Student: Which surface does this minibinder cover? The target is the delta subunit of ATP synthase from Bacillota, possibly just one domain of it.

Target: MTYGQVLFELGIKKESLQKAQDMLHENEELLSALENPTITKKEKENVVEKLFPDDIKSFLKVVCDNDDIACFDEAVEYYDELKRKTDKIIKAEFDYVTMPKDEQLERIKQYLMKQYQADKVELTLKEEKDLIGGFVLKVGDHVYDNSLSGKMRKLQQKLTWR

Starting binder: MSPEQKHVSLLVQRVRIEQAAERFLAFAPFYSPAERRRQAAEIRRGVDRFRRFAGTDAPEMLERLERTLREVEAAAQ

Folding the sequences together gives this model.
Amino acid sequence: MTYGQVLFELGIKKESLQKAQDMLHENEELLSALENPTITKKEKENVVEKLFPDDIKSFLKVVCDNDDIACFDEAVEYYDELKRKTDKIIKAEFDYVTMPKDEQLERIKQYLMKQYQADKVELTLKEEKDLIGGFVLKVGDHVYDNSLSGKMRKLQQKLTWR
Amino acid sequence: MSPEQKHVSLLVQRVRIEQAAERFLAFAPFYSPAERRRQAAEIRRGVDRFRRFAGTDAPEMLERLERTLREVEAAAQ
């Protein structure tokens, strides 16, 4: 998907793509005009200049010059696929005894985003009363056990091990 | 054509050429020798068009395309 790759490399904001799609989908006459071969390339470029977000104007002008506006939805779909593959999304599980407040959950997400240099965190919450207190944080294959039960287990291990 | 539109047009051409080259290299062993030569020639014509259109405006893209073309032509022999 040539145009989708180009959109991605240009760094066009998803917001601008969505606005452009909405305009074309909600205004059948606009799409028909941009597809119409009797309308000159200059006229199509003037329409794009007046109606679409600034960051996508040059792209849409080139697409119209190539008579390819009908490919725009497919291009956005491919952009979305590339964006998912490139975004650093981490998955984490947070095991707790007492349900964290929303503010604390946001702090945990921000910490994880910074620690893993990630753009998004998919955080799953799991109540685990066997922890007794504290928490367990699982990120990928890594487990960070800050539970009271974990600390007691480590202390028991030391006392049993001579 | 504005510099911004020229830049987008150059990106479109580069991506199109690279996608054709990647497809060719992935399946080259399964094509006949004549078909390999035909596709390599088409890719070369694409790079030549890019060079003429770009002039001096995209030296890094051109170098990248020329390196890709060398790989394509080696695989077509």
């Amino acid at each position: 998907m040539t145009y989708g790759q180009v959109l991605f490399e240009l760094g066009i904001k998803k917001e601008s793509l969505q606005k452009a799609q909405d305009m074309l989908h909600e205004n059948e006459e606009l799409l028909s005009a941009l597809e119409n071969p009797t309308i000159t390339k200059k006229e199509k470029e003037n329409v794009v200049e007046k109606l679409f977000p600034d960051d996508i104007k040059s792209f849409l002008k080139v697409v119209c010059d190539n008579d390819d506006i009908a490919c725009f939805d497919e291009a956005v779909e491919y952009y979305d696929e590339l964006k998912r593959k490139t975004d650093k999304i981490i998955k984490a599980e947070f095991d707790y005894v007492t349900m964290p407040k929303d503010e604390q959950l946001e702090r945990i997400k921000q910490y994880l985003m910074k620690q893993y240099q990630a753009d998004k965190v998919e955080l799953t919450l799991k109540e685990e009363k066997d922890l007794i207190g504290g928490f367990v944080l699982k990120v990928g294959d890594h487990v960070y056990d800050n539970s009271l039960s974990g600390k007691m287990r480590k202390l028991q291990q030391k006392l049993t091990w001579r | 054509m504005s510099p911004e539109q020229k830049h987008v047009s150059l990106l479109v051409q580069r991506v199109r050429i690279e996608q054709a080259a990647e497809r060719f290299l992935a399946f080259a062993p399964f094509y006949s020798p004549a078909e390999r030569r035909r596709q390599a020639a088409e890719i070369r014509r694409g790079v030549d068009r890019f060079r003429r259109f770009a002039g001096t405006d995209a030296p890094e893209m051109l170098e990248r395309l020329e390196r890709t073309l060398r790989e394509v032509e080696a695989a077509a022999q």

Tutor: A mostly helical patch, with the target's Val6, Leu10, Phe59 and Val62 bordered by charged residues such as Glu9, Glu45 and Lys61. The binder lays its first helix across it. Every structure and every effect of an edit here is computed, not measured.

Student: What does the mutant T68A do?

Tutor: Predicted affinity is essentially unchanged. Neither threonine nor alanine at this spot in the binder's third helix keeps contact with the target, and Thr68 stays.

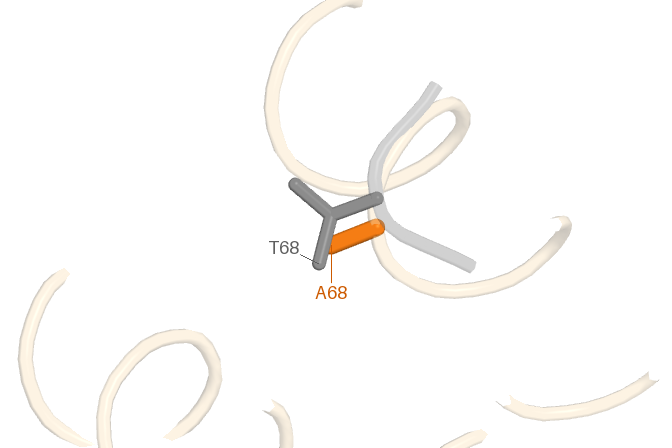
T68A, with no target residue nearby; close-ups show old side chains in gray, new ones in orange and target residues in blue. Throughout, dashed lines are the polar contacts of just the one model drawn; only those that persist from model to model count as bonds in the text.

Student: And Q19I+Y31L?

Tutor: The calculation favors it, making it the best design so far. In the first helix, Gln19 hydrogen-bonds to the target's Thr2, whereas isoleucine rests against Met1, a plausible nonpolar partner. Loop position 31 stays off the target. Both edits carry forward, though neither can be credited alone.

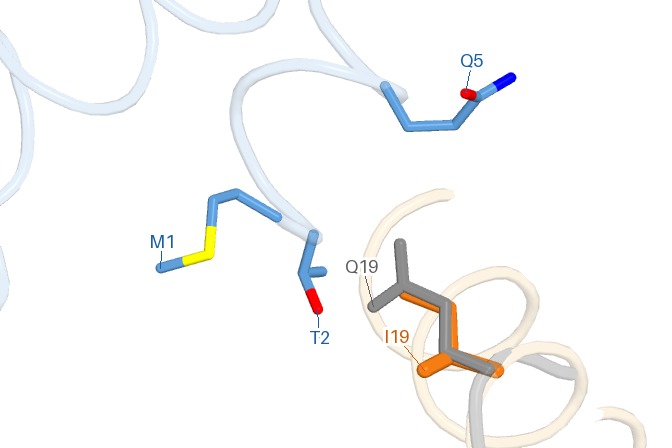
Q19I beside the target's Met1, Thr2 and Gln5.

Student: What about L11Q+V15F, both in the first helix?

Tutor: It is predicted to destabilize the complex severely, leaving no reliable pose. Leu11 normally lies against the target's Val6 and Leu10, and Val15 against its Thr2, Gln5 and Val6. Added polarity at one or bulk at the other could spoil the fit.

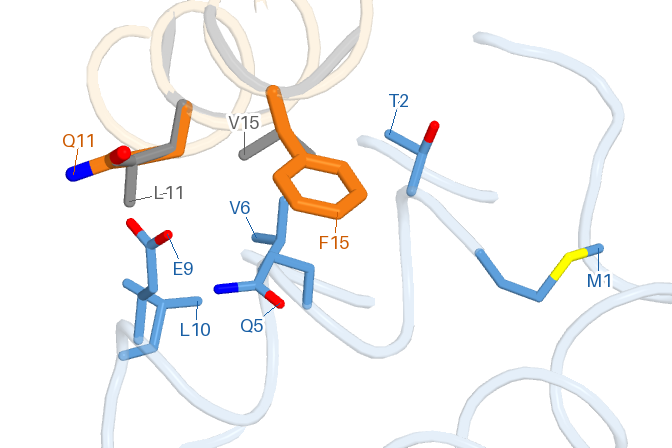
L11Q+V15F laid onto the earlier pose, near the target's Thr2, Val6 and Leu10.

Student: Next, E71R?

Tutor: Predicted affinity rises, and Arg71 joins the best design so far. This third-helix position has no lasting target contact with either charge, so the contacts don't explain the gain.

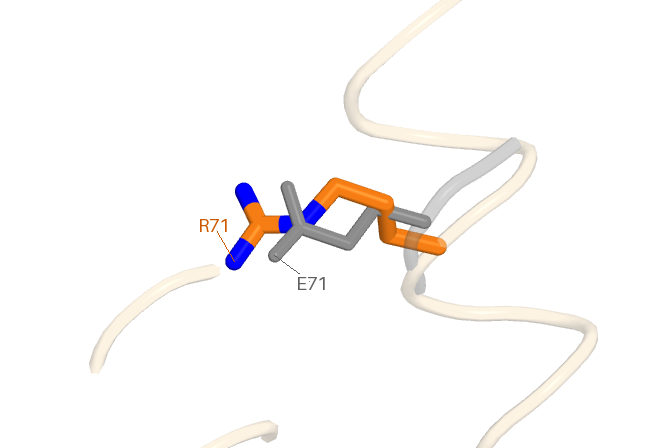
E71R, with no target residue close enough to draw.

Student: How does Q5E+R71E fare?

Tutor: It is disfavored. The binder's Gln5, in the first helix, hydrogen-bonds to the target's Glu45 and Asp65. Glutamate gives up those bonds and gains a salt bridge to Lys61, but sits near the like-charged Glu45. Repulsion may contribute, though undoing Arg71 could also explain the loss.

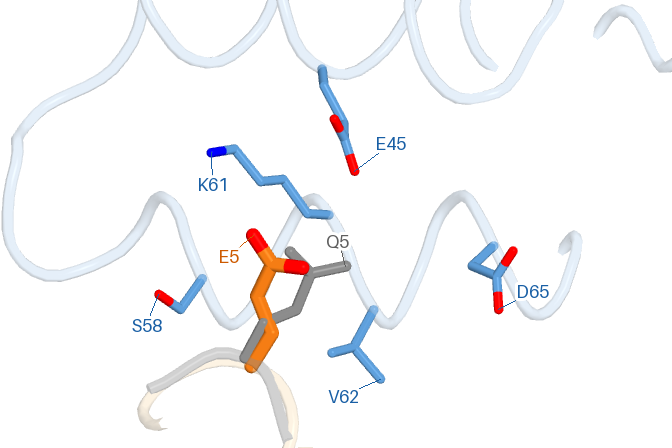
Q5E among the target's Glu45, Lys61 and Asp65.

Student: And V12A+I19A?

Tutor: Predicted affinity falls, and the pose shifts. The binder's Val12, also in the first helix, nestles against the target's Tyr3 and Val6, while alanine only grazes Thr2 and Val6. Ala19 loses Met1. Reduced nonpolar contact is a likely cause.

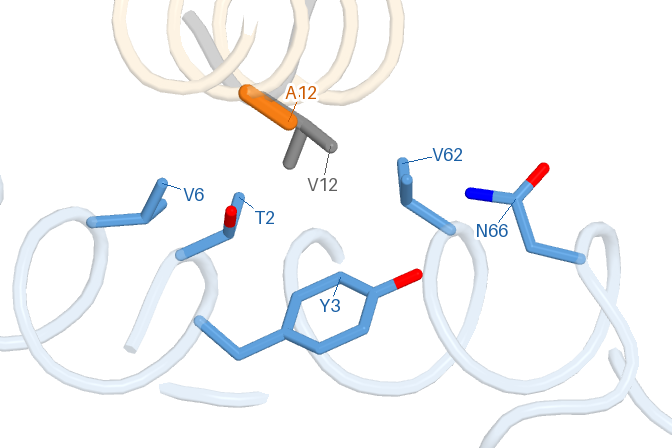
V12A near the target's Thr2, Tyr3 and Val6.

Student: What does I19S do alone?

Tutor: The calculation is indifferent, and Ile19 stays. Serine also loses the target's Met1, so that contact seems dispensable. This points toward V12A as the previous mutant's main problem.

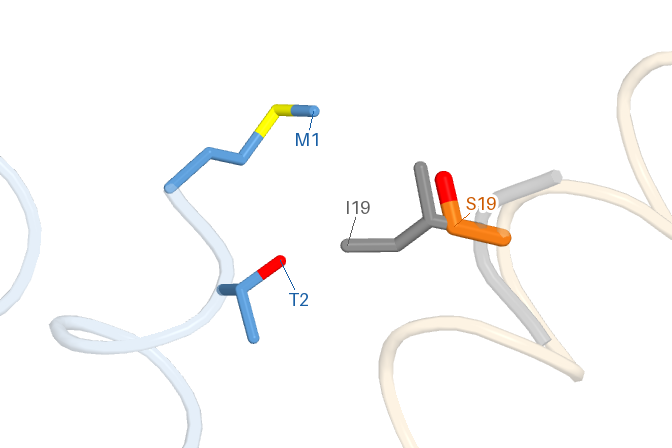
I19S by the target's Met1 and Thr2.

Student: What happens with V8M?

Tutor: It is strongly disfavored. From the first helix, Val8 reaches into a largely nonpolar pocket formed by the target's Leu10, Ser58, Phe59 and Val62. Methionine touches the same residues, so the contacts alone give no reason; its longer, flexible chain may fit less well.

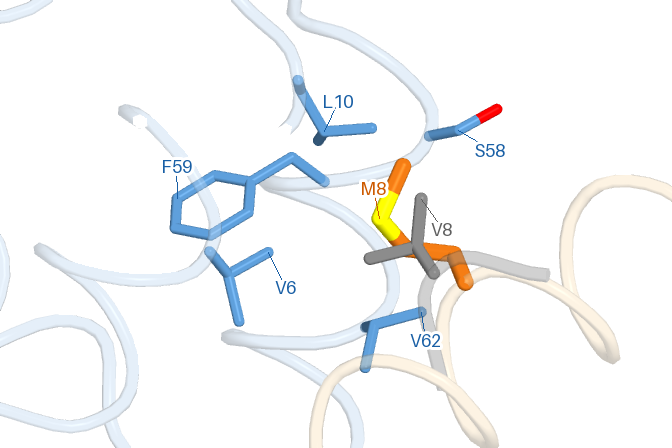
V8M amid the target's Leu10, Ser58, Phe59 and Val62.

Student: And its neighbor, with S9Y?

Tutor: The edit is predicted to destabilize the complex. Serine and tyrosine both touch the target's Val62, so the ring finds no new partner and may simply be too bulky.

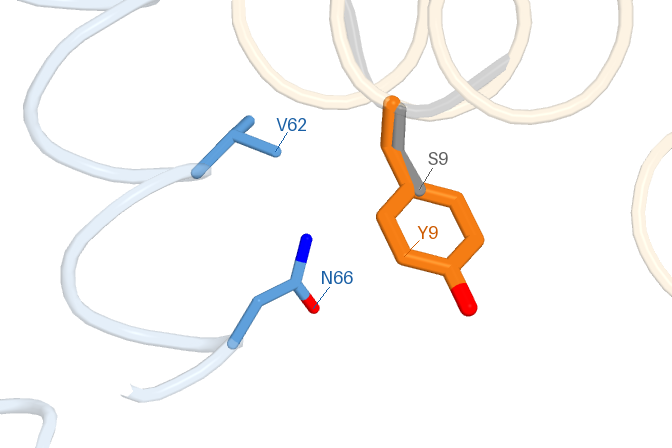
S9Y near the target's Val62 and Asn66, with the old binder laid onto the new pose.

Student: What about Q5I+R14P?

Tutor: Predicted affinity falls sharply, and the binder's placement becomes uncertain. Isoleucine cannot make Gln5's hydrogen bonds to the target's Glu45 and Asp65. Proline cannot replace Arg14's salt bridge to the target's Glu9, and would probably distort the first helix. Either could be responsible.

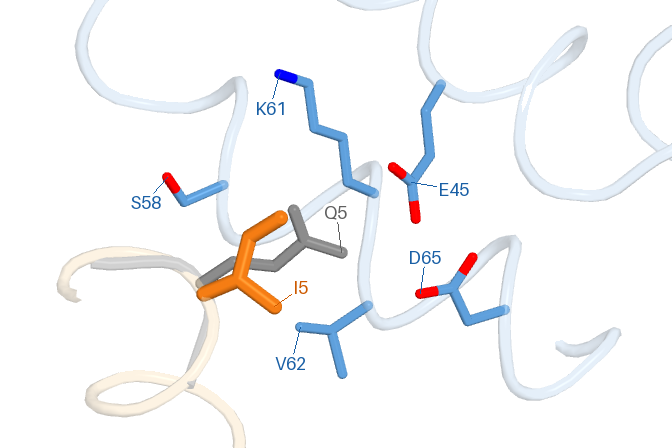
Q5I near the target's Glu45, Lys61 and Asp65.

Student: And L11E+R14K?

Tutor: The calculation heavily disfavors it and settles on no trustworthy pose. Leu11 touches the target's Val6, Glu9 and Leu10, so glutamate would put a negative charge beside nonpolar groups and another acid. Lysine keeps Arg14's charge, making L11E the likelier culprit, though it isn't isolated.

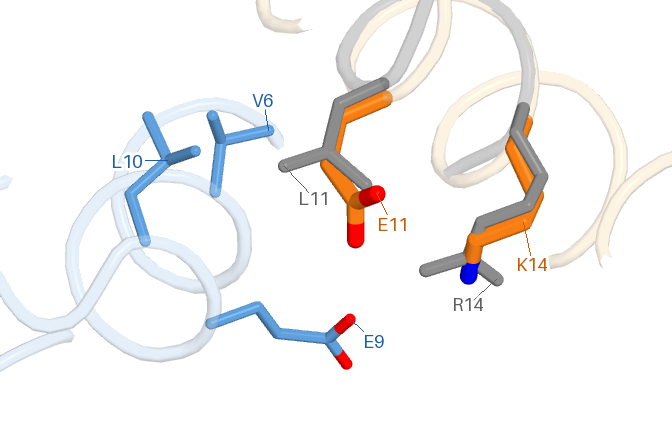
L11E+R14K by the target's Val6, Glu9 and Leu10.

Student: How about V15L+R16T?

Tutor: A large drop in predicted affinity follows. Leu15 keeps the target's Gln5 and Val6 but loses Thr2. Next along the helix, Arg16 brushes the target's Thr2, Tyr3 and Asp68, while threonine brushes only Thr2. The binder's Val12 also loses Val6 and its Gln5 loses Asp65, suggesting that the helix sits differently.

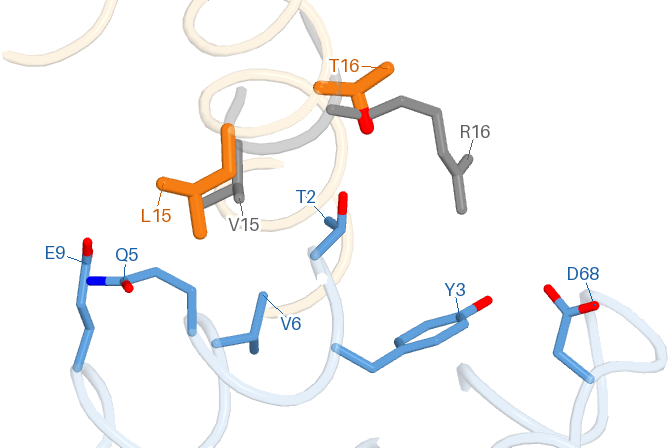
V15L+R16T near the target's Thr2, Tyr3, Gln5, Val6 and Asp68.

Student: What does L11F give?

Tutor: It is predicted to destabilize the complex greatly. Phenylalanine meets the same target residues as leucine, Val6, Glu9 and Leu10, but the binder's Gln5 loses its hydrogen bond to Asp65. Shape apparently matters here as well as nonpolar character.

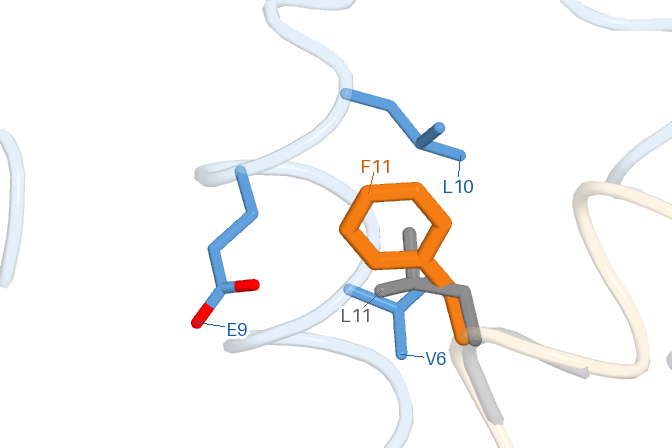
L11F against the target's Val6, Glu9 and Leu10.

Student: And V8A+V12T?

Tutor: Predicted affinity plunges, with no dependable binding arrangement. Alanine would underfill Val8's pocket, while threonine keeps Val12's shape but brings a hydroxyl to the target's Tyr3 and Val6.

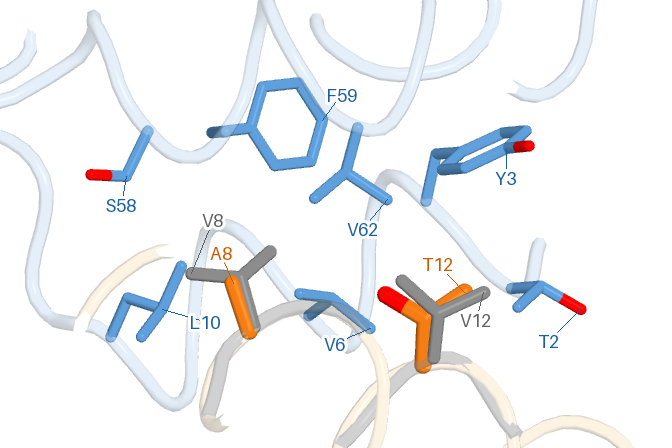
V8A+V12T laid onto the earlier pose, near the target's Tyr3, Val6, Leu10 and Phe59.

Student: And V8A by itself?

Tutor: It is disfavored, though less than the pair. Alanine only just reaches the target's Leu10, Ser58, Phe59 and Val62, probably leaving a gap. The comparison implies that V12T adds a cost of its own.

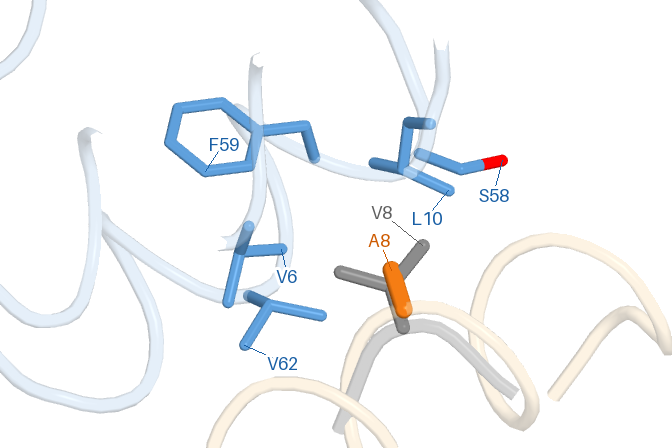
V8A facing the target's Leu10, Ser58, Phe59 and Val62.

Student: What about Q5H+R14K?

Tutor: Predicted affinity falls. His5 keeps a hydrogen bond to the target's Asp65 and touches Lys61, but only leans on Glu45 without bonding. The shorter Lys14 hardly reaches the target's Glu9, and the salt bridge disappears. Either loss could matter.

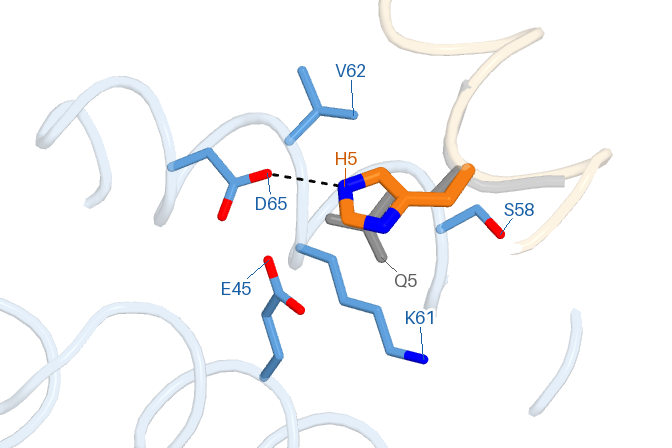
Q5H among the target's Glu45, Lys61 and Asp65, with the old binder laid onto the new pose.

Student: And A26G+F27S?

Tutor: It is predicted to stabilize the complex substantially and becomes the best design so far. These positions, farther along the first helix, make no persistent target contact before or after. The binder's Gln5 gains contact with the target's Ser58 and Val62, but so it does with the disfavored V15L+R16T. The contacts leave the gain unexplained.

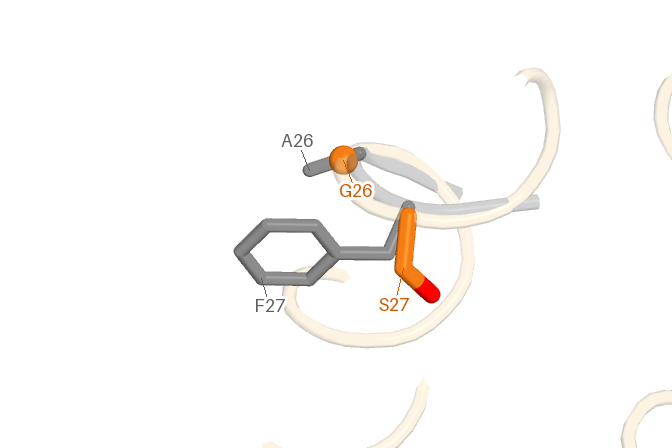
A26G+F27S, with no target residue within drawing range.

Student: On that design, what does V8F do?

Tutor: The calculation strongly disfavors it and cannot place the binder with confidence. The ring is probably too large for the target's pocket at Leu10, Ser58, Phe59 and Val62. Together with alanine and methionine, this suggests a site that suits valine's size and shape.

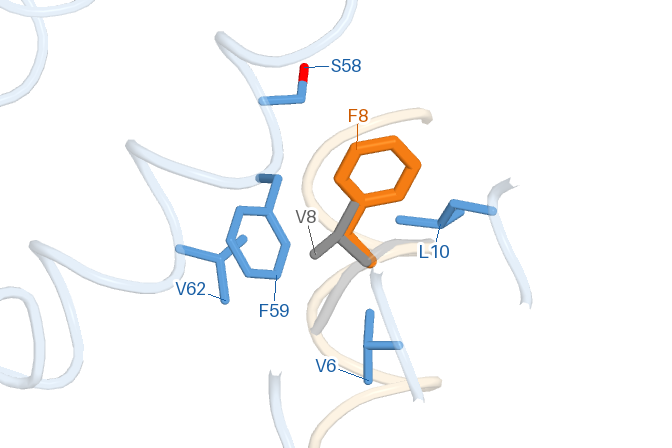
V8F by the target's Leu10, Ser58, Phe59 and Val62.

Student: And Q5D+V15Y?

Tutor: Predicted affinity falls. Asp5 trades glutamine's hydrogen bond to the target's Glu45 for one to Ser58 and a salt bridge to Lys61. Tyr15 keeps the target's Gln5 and Val6, loses Thr2 and hydrogen-bonds to Glu9. The new polar bonds apparently don't make up for what is lost.

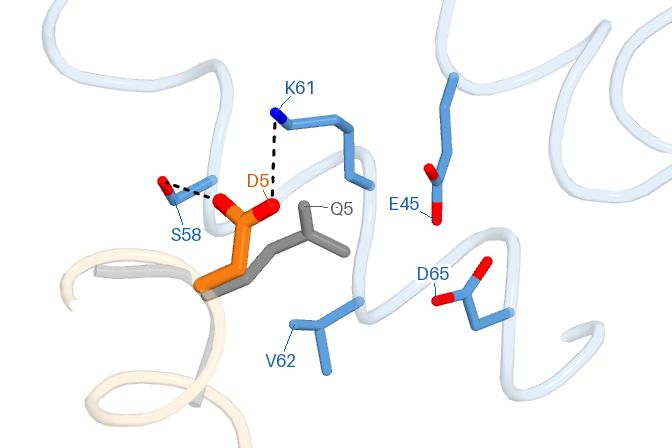
Q5D near the target's Glu45, Ser58 and Lys61.

Student: Which design comes out best overall?

Tutor: The one carrying Q19I+Y31L+E71R+A26G+F27S. It is favored far above the start, and its predicted interface is confident.

Final binder: MSPEQKHVSLLVQRVRIEIAAERFLGSAPFLSPAERRRQAAEIRRGVDRFRRFAGTDAPEMLERLERTLRRVEAAAQ

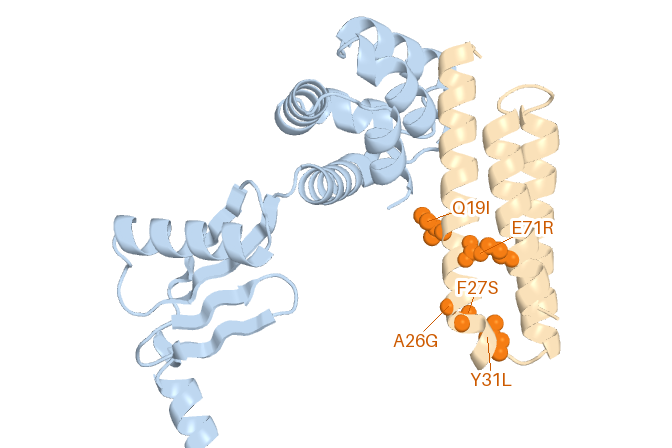
The final complex, with the target in pale blue, the binder in pale orange and the changed side chains as orange spheres.

Student: So what does this target want from a binder?

Tutor: The predictions favor a helix with a closely fitted nonpolar face: Val8 in the pocket at the target's Leu10, Phe59 and Val62, Leu11 against Val6 and Leu10, Val12 against Tyr3 and Val6, and Val15 against Thr2, Gln5 and Val6.

At the edges, they favor keeping the binder's neutral Gln5 bonded to the target's Glu45, Arg14 paired with Glu9, and Arg16, which in the final design bonds to Tyr3 and pairs with Asp68. These preferences, like that for Val15, rest on combined edits. The binder's position 19 is more tolerant, and the retained edits away from the interface have no clear explanation.

The predictions argue against aromatic rings at binder positions 8, 9 and 11, and against shrinking or lengthening Val8. More tentatively, they disfavor polar side chains at 11 and 12, bulk at 15, acids at 5 and proline within the binding helix.